Designing a nanobody against the bacterial effector NleG: a review of successive mutations

The surface of NleG that this nanobody covers is a shallow, mostly greasy patch built from two loops and the face of a helix, with charged residues around its rim. The target is the non-LEE-encoded effector NleG from Escherichia coli, a protein the bacterium injects into host cells. Nothing here was measured in a laboratory: the structures and the effects on binding are all computed.

Target sequence: MLRNRILSALPGMGGRNSLQEKISECAFTVDIEKLQCPITLEQPEKGIFVKNSDGSDVCTLFDAAAFSRLTGEDLPHPLTREPITSSMIVSQEQCIYDQAKGNFVIK
Starting nanobody sequence: QVQLQESGGGLVEAGGSLRLSCLGSGLLESFPTMGWFRQAPGKEREFVASIIIPGSFTNYADSVKGRFTISRDNAKNTVYLQMSSLKPEDTAVYYCAGVDSTRNKVWGQGTQVTVSS

Here is the predicted structure of the unmutated complex.
């Protein structure tokens, strides 16, 4: 109870703990072949969708473990160089593949 | 269009060391991720190592962890793969790769590494 209220008082650039919790909530087993993580350059077994920026509808698939390490080192989004916020991390159900864009997008 | 050119391959004894270089015709900073892959005869190309351009964030295949190090020198526009404790199973053509912001891969021509037992 109290721990959650303390965390909610921190700015939106909250510490690695808030991002790690969101990563754990949103990670999923990847079953789509030939989608590669921009960090590992391989198809992840366990993936996570991350918006390219806070205001973007375009999502990128990352390997969940590699992305967790990236955020733990406080590094920016690899493709856009923007700060990573917990609102950029989305659930699998929020994304749909858009063939015209060749990317996943928010519904 | 940035072109990638590998160098530093050759014949080396097991247990030895070798340093591969990947030079770009344009700024490698335009790639969010650079990496090394390898392909042994009759096998699929497999991931070896990657490095994220802003900083030194690296990833390695399990088979090379602790033996290979990927690094980058922005001033020389070069990505390196330092290989040590080489084994015959490391014998392959090694390819440098860059991934642009639209996730398109750019490949080098490859450099042969042969590790004799």
């Amino acid at each position: 109870m109290l721990r959650n209220r303390i965390l909610s008082a921190l700015p939106g650039m909250g510490g690695r703990n808030s991002l790690q919790e969101k990563i754990s909530e949103c990670a999923f087993t990847v079953d789509i072949e030939k989608l590669q993580c921009p960090i590992t350059l391989e198809q992840p077994e366990k993936g996570i969708f991350v918006k390219n920026s806070d205001g973007s509808d375009v999502c990128t698939l990352f390997d969940a473990a590699a992305f967790s390490r990236l955020t733990g080192e406080d590094l920016p989004h690899p493709l856009t160089r923007e700060p990573i916020t917990s609102s950029m991390i989305v659930s699998q159900e929020q994304c749909i593949y858009d063939q015209a864009k060749g990317n996943f997008v928010i519904k | 269009q940035v072109q990638l050119q590998e160098s530093g391959g050759g014949l080396v004894e097991a247990g030895g060391s070798l340093r591969l270089s990947c030079l770009g015709s344009g700024l490698l900073e335009s790639f969010p991720t650079m990496g090394w892959f390898r392909q042994a005869p009759g096998k699929e190309r497999e991931f070896v190592a990657s490095i994220i351009i802003p900083g030194s964030f690296t990833n390695y295949a399990d088979s090379v962890k602790g033996r290979f190090t990927i690094s980058r020198d922005n001033a020389k526009n070069t990505v390196y793969l330092q290989m040590s404790s080489l084994k015959p199973e490391d014998t392959a053509v090694y390819y440098c790769a860059g991934v642009d912001s639209t996730r398109n891969k750019v490949w080098g021509q490859g450099t042969q590494v042969t590790v004799s037992s």

Residues are numbered sequentially along each chain as shown, not by an antibody scheme. On the target, one loop supplies Q36, P38, I39, T40, L41 and E42; the helix supplies A66, R69, L70 and E73; a second loop supplies L75, P78, L79 and R81. The strand residues T60, G102 and N103 lie at one edge.

In the starting model, binder F57 in CDR2 sat among target I39, R69, L70, E73 and L75. Its neighbors T58 and N59 both hydrogen-bonded to target R69, T58 through its backbone. Binder T33 (CDR1) and S50 (CDR2) hydrogen-bonded to the backbone of target P38 and I39, respectively. Binder F37, F47 and V99 covered the L41 region, P32 touched L79, I52 touched I39, and P54 lay against R81. In CDR3, R103 reached P38 and N103, while K105 bonded to Q36.

Each trial below changed the running best, which at first was the starting design.

Trial 1. The mutations were G35->D/R103->F, in CDR1 and CDR3. Together they were predicted to weaken binding sharply, and the running best stayed as it was. Before the change, binder G35 only grazed target L41, while R103 lay against P38 and hydrogen-bonded to N103. Afterwards the model could not place the nanobody reliably, so no new contacts can be read. A negative charge next to greasy L41 may have contributed, but the pair was not separated.

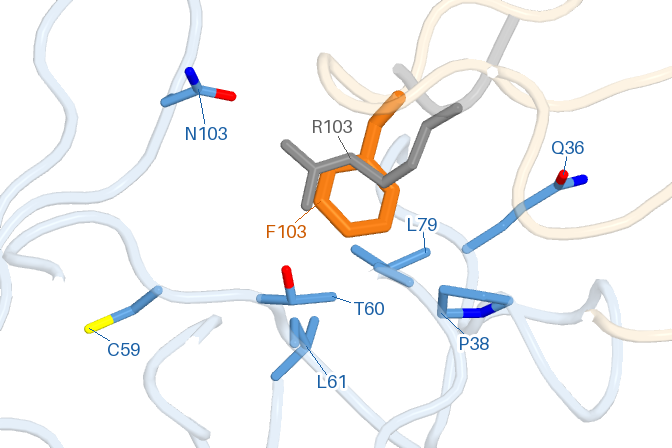
Close-up of R103->F, with the old side chain in gray, the new one in orange and target residues including P38, L79 and N103 in blue. In every panel, a dashed line is a polar contact in that particular model; a bond that most other predictions lack is treated as absent in the text.

Trial 2. N59->R, in CDR2, was expected to reduce affinity by a large margin, so N59 was kept. This asparagine had hydrogen-bonded to target R69. With arginine there, the computed complex lost its dependable arrangement. The likely reason is charge: the mutation set a second positive side chain against the positive R69.

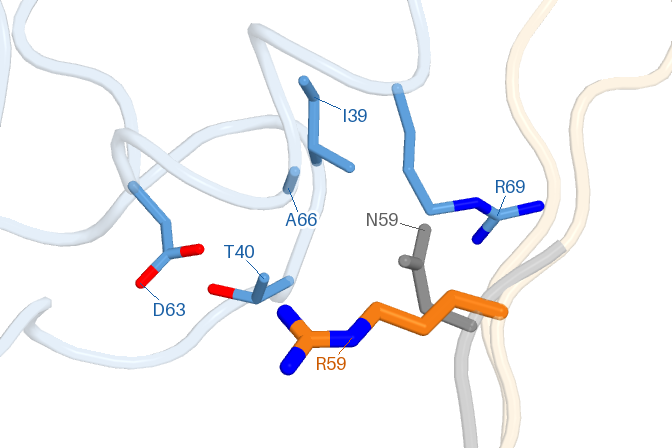
Close-up of N59->R near target residues A66 and R69.

Trial 3. F31->L, in CDR1, was predicted to leave binding about the same, and it was not carried forward. Neither the phenylalanine nor the leucine made a steady contact with the target. Exchanging one greasy side chain for a smaller one away from the interface would be expected to matter little.

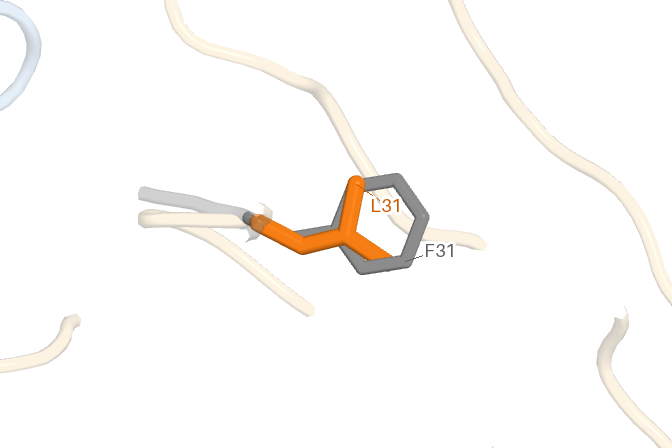
Close-up of F31->L, where no target residue is close enough to be drawn.

Trial 4. G35->F/S50->F placed two large aromatic rings in CDR1 and CDR2. The pair was predicted to weaken binding severely, and the running best was retained. Binder S50 had hydrogen-bonded to the backbone of target I39 and rested on L41, with G35 just reaching L41. No trustworthy placement survived the change. Bulk in a closely packed area is a plausible cause, and phenylalanine also cannot replace serine's side-chain hydrogen bond, but the two effects cannot be told apart.

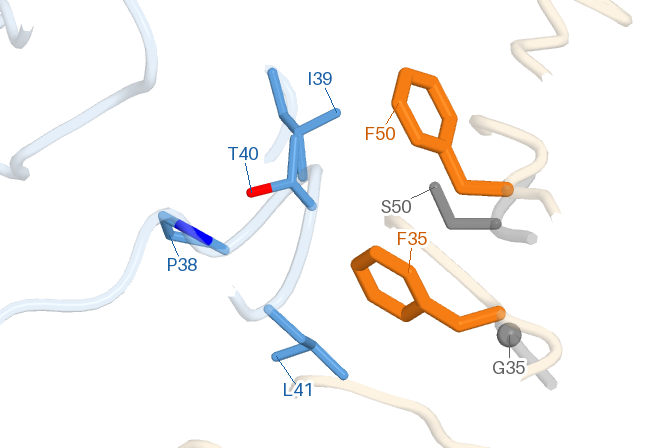
Close-up of G35->F/S50->F near target residues P38, I39, T40 and L41.

Trial 5. K105->Y, in CDR3, was expected to make no real difference to affinity, and lysine stayed in the running best. The lysine had hydrogen-bonded to target Q36. Tyrosine kept a hydrogen bond to Q36 and also lay against Q36 and L41. Its ring offers both polar and greasy contact, yet the added contact brought no predicted gain.

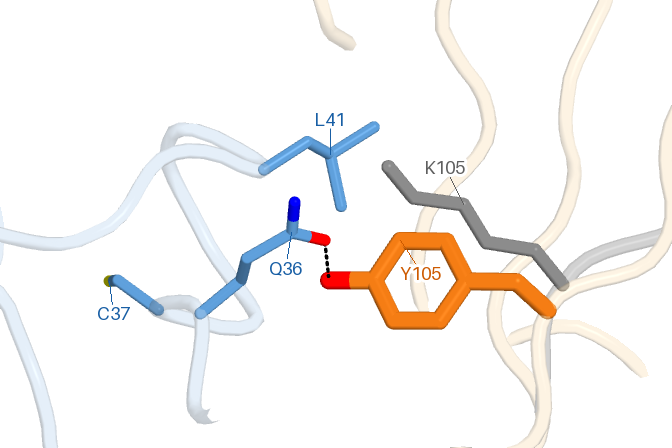
Close-up of K105->Y near target residues Q36 and L41.

Trial 6. S50->T/K105->M was predicted to bind about as well as the running best, which did not change. Threonine kept the hydrogen bond to the backbone of target I39 and touched T40 as well as L41. Methionine gave up the bond to Q36 and settled on L41 instead, while binder I53 newly touched R81. Threonine shares serine's hydroxyl group, which probably explains why position 50 tolerated the exchange.

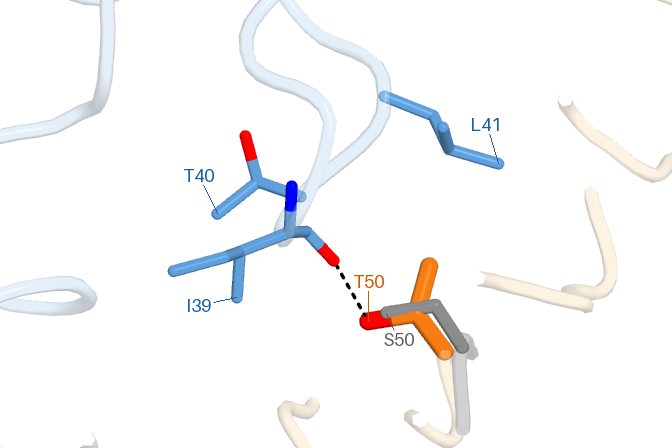
Close-up of S50->T near target residues I39, T40 and L41.

Trial 7. T33->A/I52->N altered CDR1 and CDR2 together. The combination was expected to reduce affinity greatly, and neither mutation was kept. Binder T33 had hydrogen-bonded to the backbone of target P38 and touched L41, while I52 had covered I39. The model then lost confidence in where the nanobody sat. The changes removed a hydrogen-bonding side chain and put a polar one on a greasy contact; either loss, or both, could be responsible.

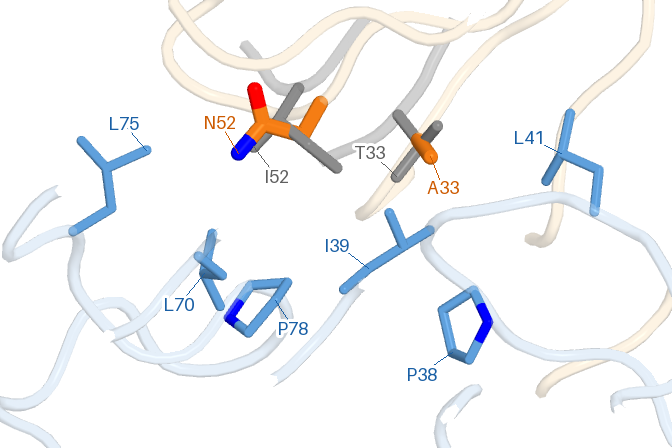
Close-up of T33->A/I52->N near target residues P38, I39 and L41.

Trial 8. P54->E, in CDR2, was predicted to leave binding essentially unchanged, and proline remained. Proline had rested on target R81. Glutamate formed a salt bridge with R81 and also touched P76, while binder K105 gained a hydrogen bond to the backbone of L41. Opposite charges suit each other here, but the contacts do not show why the extra interactions earned no advantage.

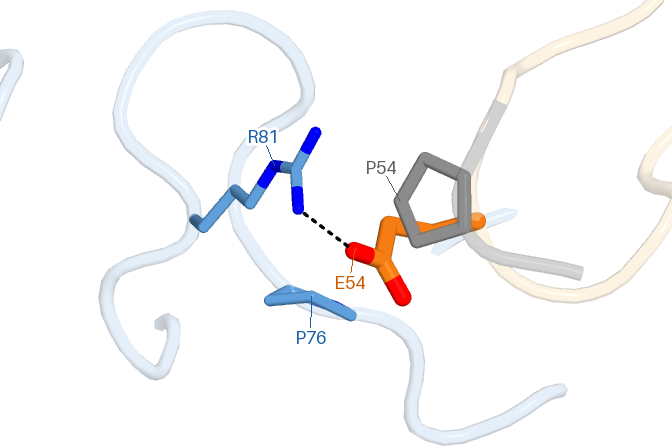
Close-up of P54->E near target residues P76 and R81.

Trial 9. N59->M/R103->I was expected to give affinity close to that of the running best, and neither mutation was adopted. Methionine exchanged the hydrogen bond to target R69 for packing against A66 and R69. Isoleucine lost the contacts with P38 and N103 but made a backbone hydrogen bond to Q36 and touched it. Elsewhere, binder F37 reached E42 and K105 bonded to the backbone of L41, while S50 lost its packing on L41. New greasy contact may have offset the lost polar contact.

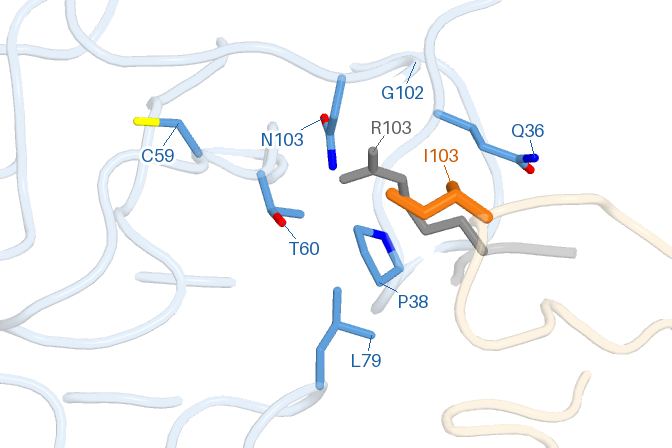
Close-up of R103->I near target residues Q36, P38 and N103.

Trial 10. V99->M, in CDR3, was predicted to strengthen binding, and it became part of the running best. Valine had touched only target L41; methionine covered both P38 and L41. Binder K105 also gained a hydrogen bond to the backbone of L41, although S50 no longer packed there. The longer greasy side chain probably suits this greasy part of the target better. As the only mutation in the trial, it accounts for the predicted gain.

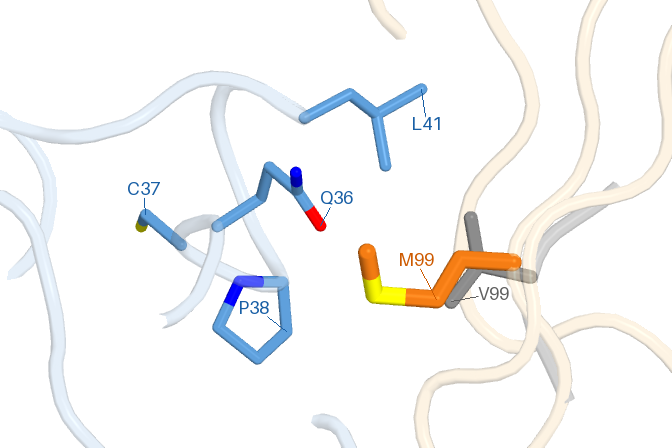
Close-up of V99->M near target residues P38 and L41.

Trial 11. S50->N/N59->G, both in CDR2, was predicted to weaken binding drastically, and the running best with M99 stood. Until then, binder S50 had hydrogen-bonded to the backbone of target I39, and N59 to R69. The changed complex had no dependable geometry. Glycine has no side chain with which to reach R69, which may be part of the answer, but the effect of asparagine at position 50 was not isolated.

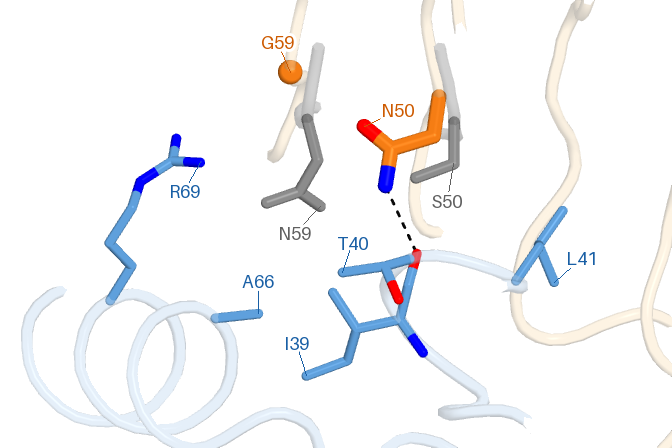
Close-up of S50->N/N59->G near target residues I39, L41 and R69.

Trial 12. T102->D/R103->Q, in CDR3, was expected to leave affinity about where it was, so the running best was unchanged. Position 102 made no steady contact before or after. In the current model, binder R103 touched target L79 and hydrogen-bonded to N103 and to the backbone of G102; glutamine kept only the contact with L79. The tie suggests that those hydrogen bonds added little to the prediction.

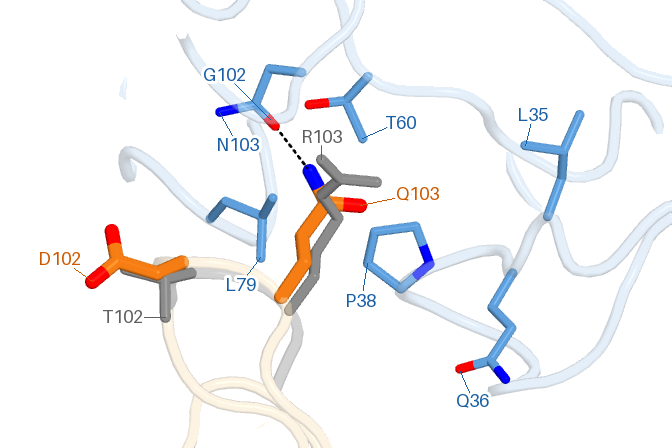
Close-up of T102->D/R103->Q near target residues L79, G102 and N103.

Trial 13. T33->V/G35->P, both in CDR1, was predicted to weaken binding clearly, though short of the severest losses, and it was set aside. Valine still touched target P38 but lost the hydrogen bond to its backbone and the packing on L41. Proline at position 35 gained contact with L41. Binder E29 made a new backbone hydrogen bond to R81, while K105 lost its bond to the backbone of L41. Valine's side chain cannot hydrogen-bond, a probable part of the cost.

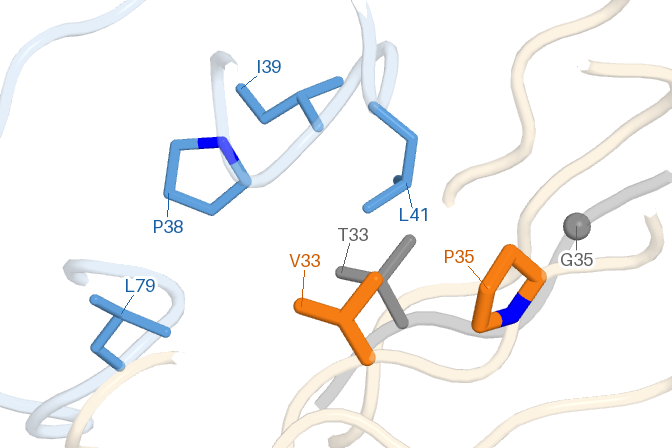
Close-up of T33->V/G35->P near target residues P38 and L41.

Trial 14. G55->S/R103->L, in CDR2 and CDR3, was expected to enhance affinity, and both mutations joined M99 in the running best. Serine brushed target L75, where glycine had made no steady contact. Leucine gave up arginine's hydrogen bonds to N103 and the backbone of G102, keeping only light contact with P38, L79, G102 and N103. Binder M99 newly touched Q36. These modest contacts do not fully explain the gain, and it cannot be assigned to either mutation.

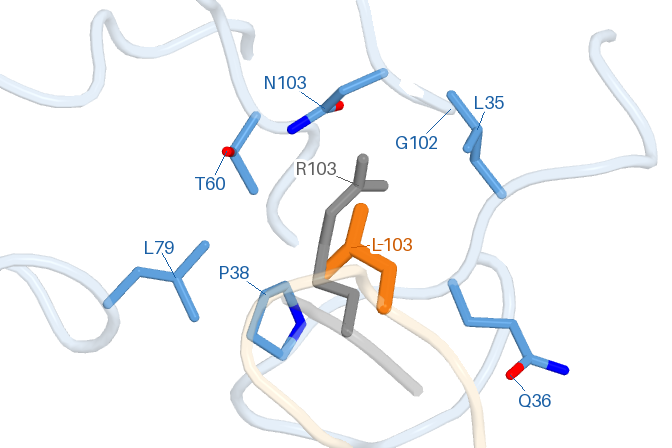
Close-up of R103->L near target residues P38, L79, G102 and N103.

Trial 15. T33->V/F57->D was predicted to weaken binding very strongly, leaving the running best in place. Binder F57 had filled the space among target I39, R69, L70, E73 and L75, and T33 had bonded to the backbone of P38. The new model gave no reliable placement. Aspartate would trade a large greasy ring for a negative charge near greasy residues and the negative E73, a likely liability, though valine was changed in at the same time.

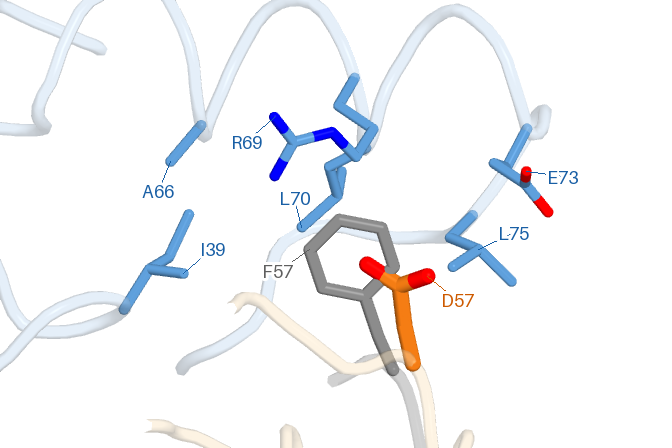
Close-up of F57->D near target residues I39, R69, L70, E73 and L75.

Trial 16. F57->Y/K105->R was expected to reduce affinity heavily, and neither mutation was retained. Here the contacts could still be read. Tyrosine stayed on target L70, E73 and L75 but lost I39 and R69, and binder T58 lost its backbone hydrogen bond to R69. Arginine kept the bond to the backbone of L41 and touched Q36 without hydrogen-bonding to it. Tyrosine's added polar group may fit this greasy site poorly, but the two mutations were not separated.

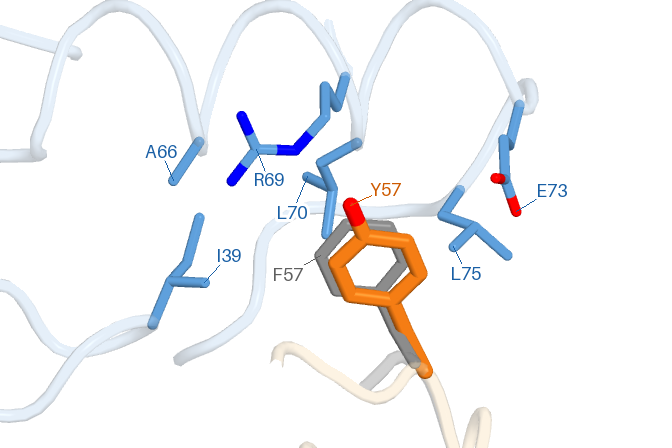
Close-up of F57->Y near target residues I39, R69, L70, E73 and L75.

Trial 17. P32->A/P54->S, in CDR1 and CDR2, was predicted to strengthen binding, and both entered the running best beside M99, S55 and L103. Alanine made only slight contact with target P78 and L79, where proline had rested on L79. Serine kept the contact with R81. The listed contacts do not explain the improvement, nor do they show which mutation produced it.

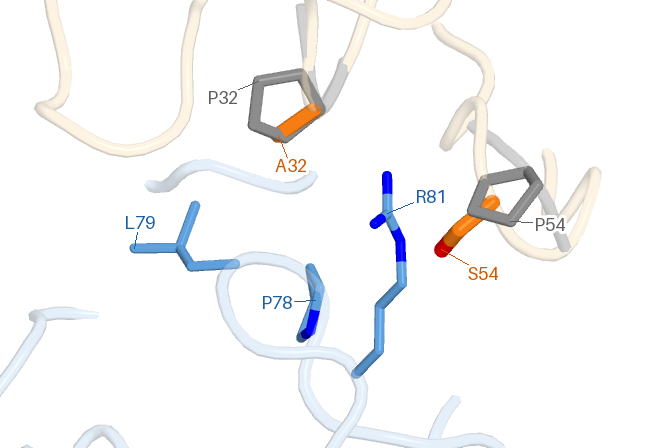
Close-up of P32->A/P54->S near target residues P78, L79 and R81.

Trial 18. G35->P/N59->I was expected to leave affinity roughly level, so the running best was kept. Proline settled on target L41, and isoleucine replaced the hydrogen bond to R69 with packing on A66. Binder T33 and S50 gained contact with I39, and S101 with L79. Against that, T33 lost L41, F57 lost I39 and L103 lost L79. Gains and losses may have roughly balanced.

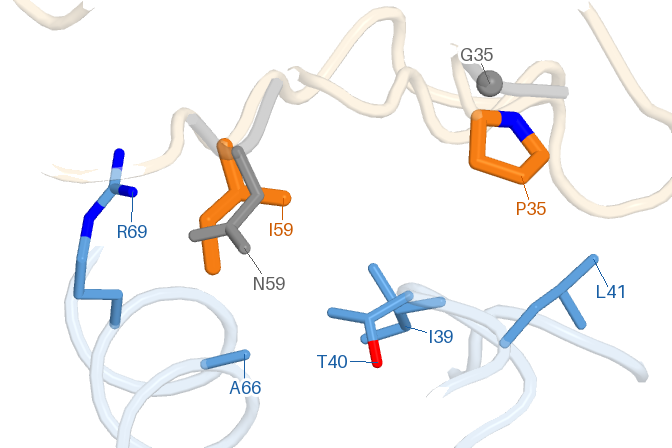
Close-up of G35->P/N59->I near target residues I39, L41, A66 and R69.

The overall best was therefore the design from trial 17, carrying P32->A, P54->S, G55->S, V99->M and R103->L. It was predicted to bind far more strongly than the starting nanobody.

Final nanobody sequence: QVQLQESGGGLVEAGGSLRLSCLGSGLLESFATMGWFRQAPGKEREFVASIIISSSFTNYADSVKGRFTISRDNAKNTVYLQMSSLKPEDTAVYYCAGMDSTLNKVWGQGTQVTVSS

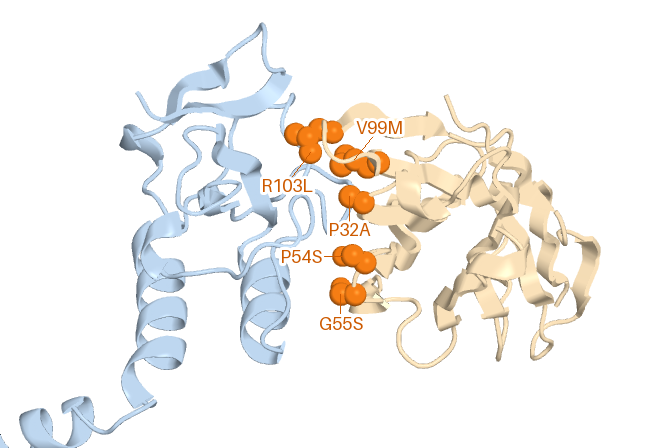
The whole final complex, with the target in pale blue, the binder in pale orange and the side chains that differ from the start as orange spheres.

What this target wants from a binder

The predictions favor a greasy center held in place by a few hydrogen bonds. Position 57 appears to need a large, fully greasy ring among target I39, L70 and L75; both trials that replaced phenylalanine fared far worse, though each included a second mutation. At position 99, methionine is the best-supported choice, because it was tested alone and covered P38 and L41.

Around that center, the predictions favor a small hydroxyl side chain at position 50, bonded to the backbone of I39, and threonine at position 33, bonded to the backbone of P38. At position 59, asparagine serves R69 well; methionine and isoleucine held level in paired trials, but arginine is best avoided. Position 105 is more forgiving: lysine, tyrosine and methionine gave similar predictions, while arginine was tried only alongside a change to F57.

Leucine at position 103, serine at 54 and 55, and alanine at 32 belong to the best design, but their separate contributions are unknown. More contacts did not guarantee a better prediction, as the salt bridge to R81 showed. Glycine remains the cautious choice at position 35: aspartate and phenylalanine appeared in pairs that failed badly, and proline never brought a gain. Overall, the predictions advise against placing charge or excess bulk near L41, polar groups in the pocket around F57, or added positive charge beside R69.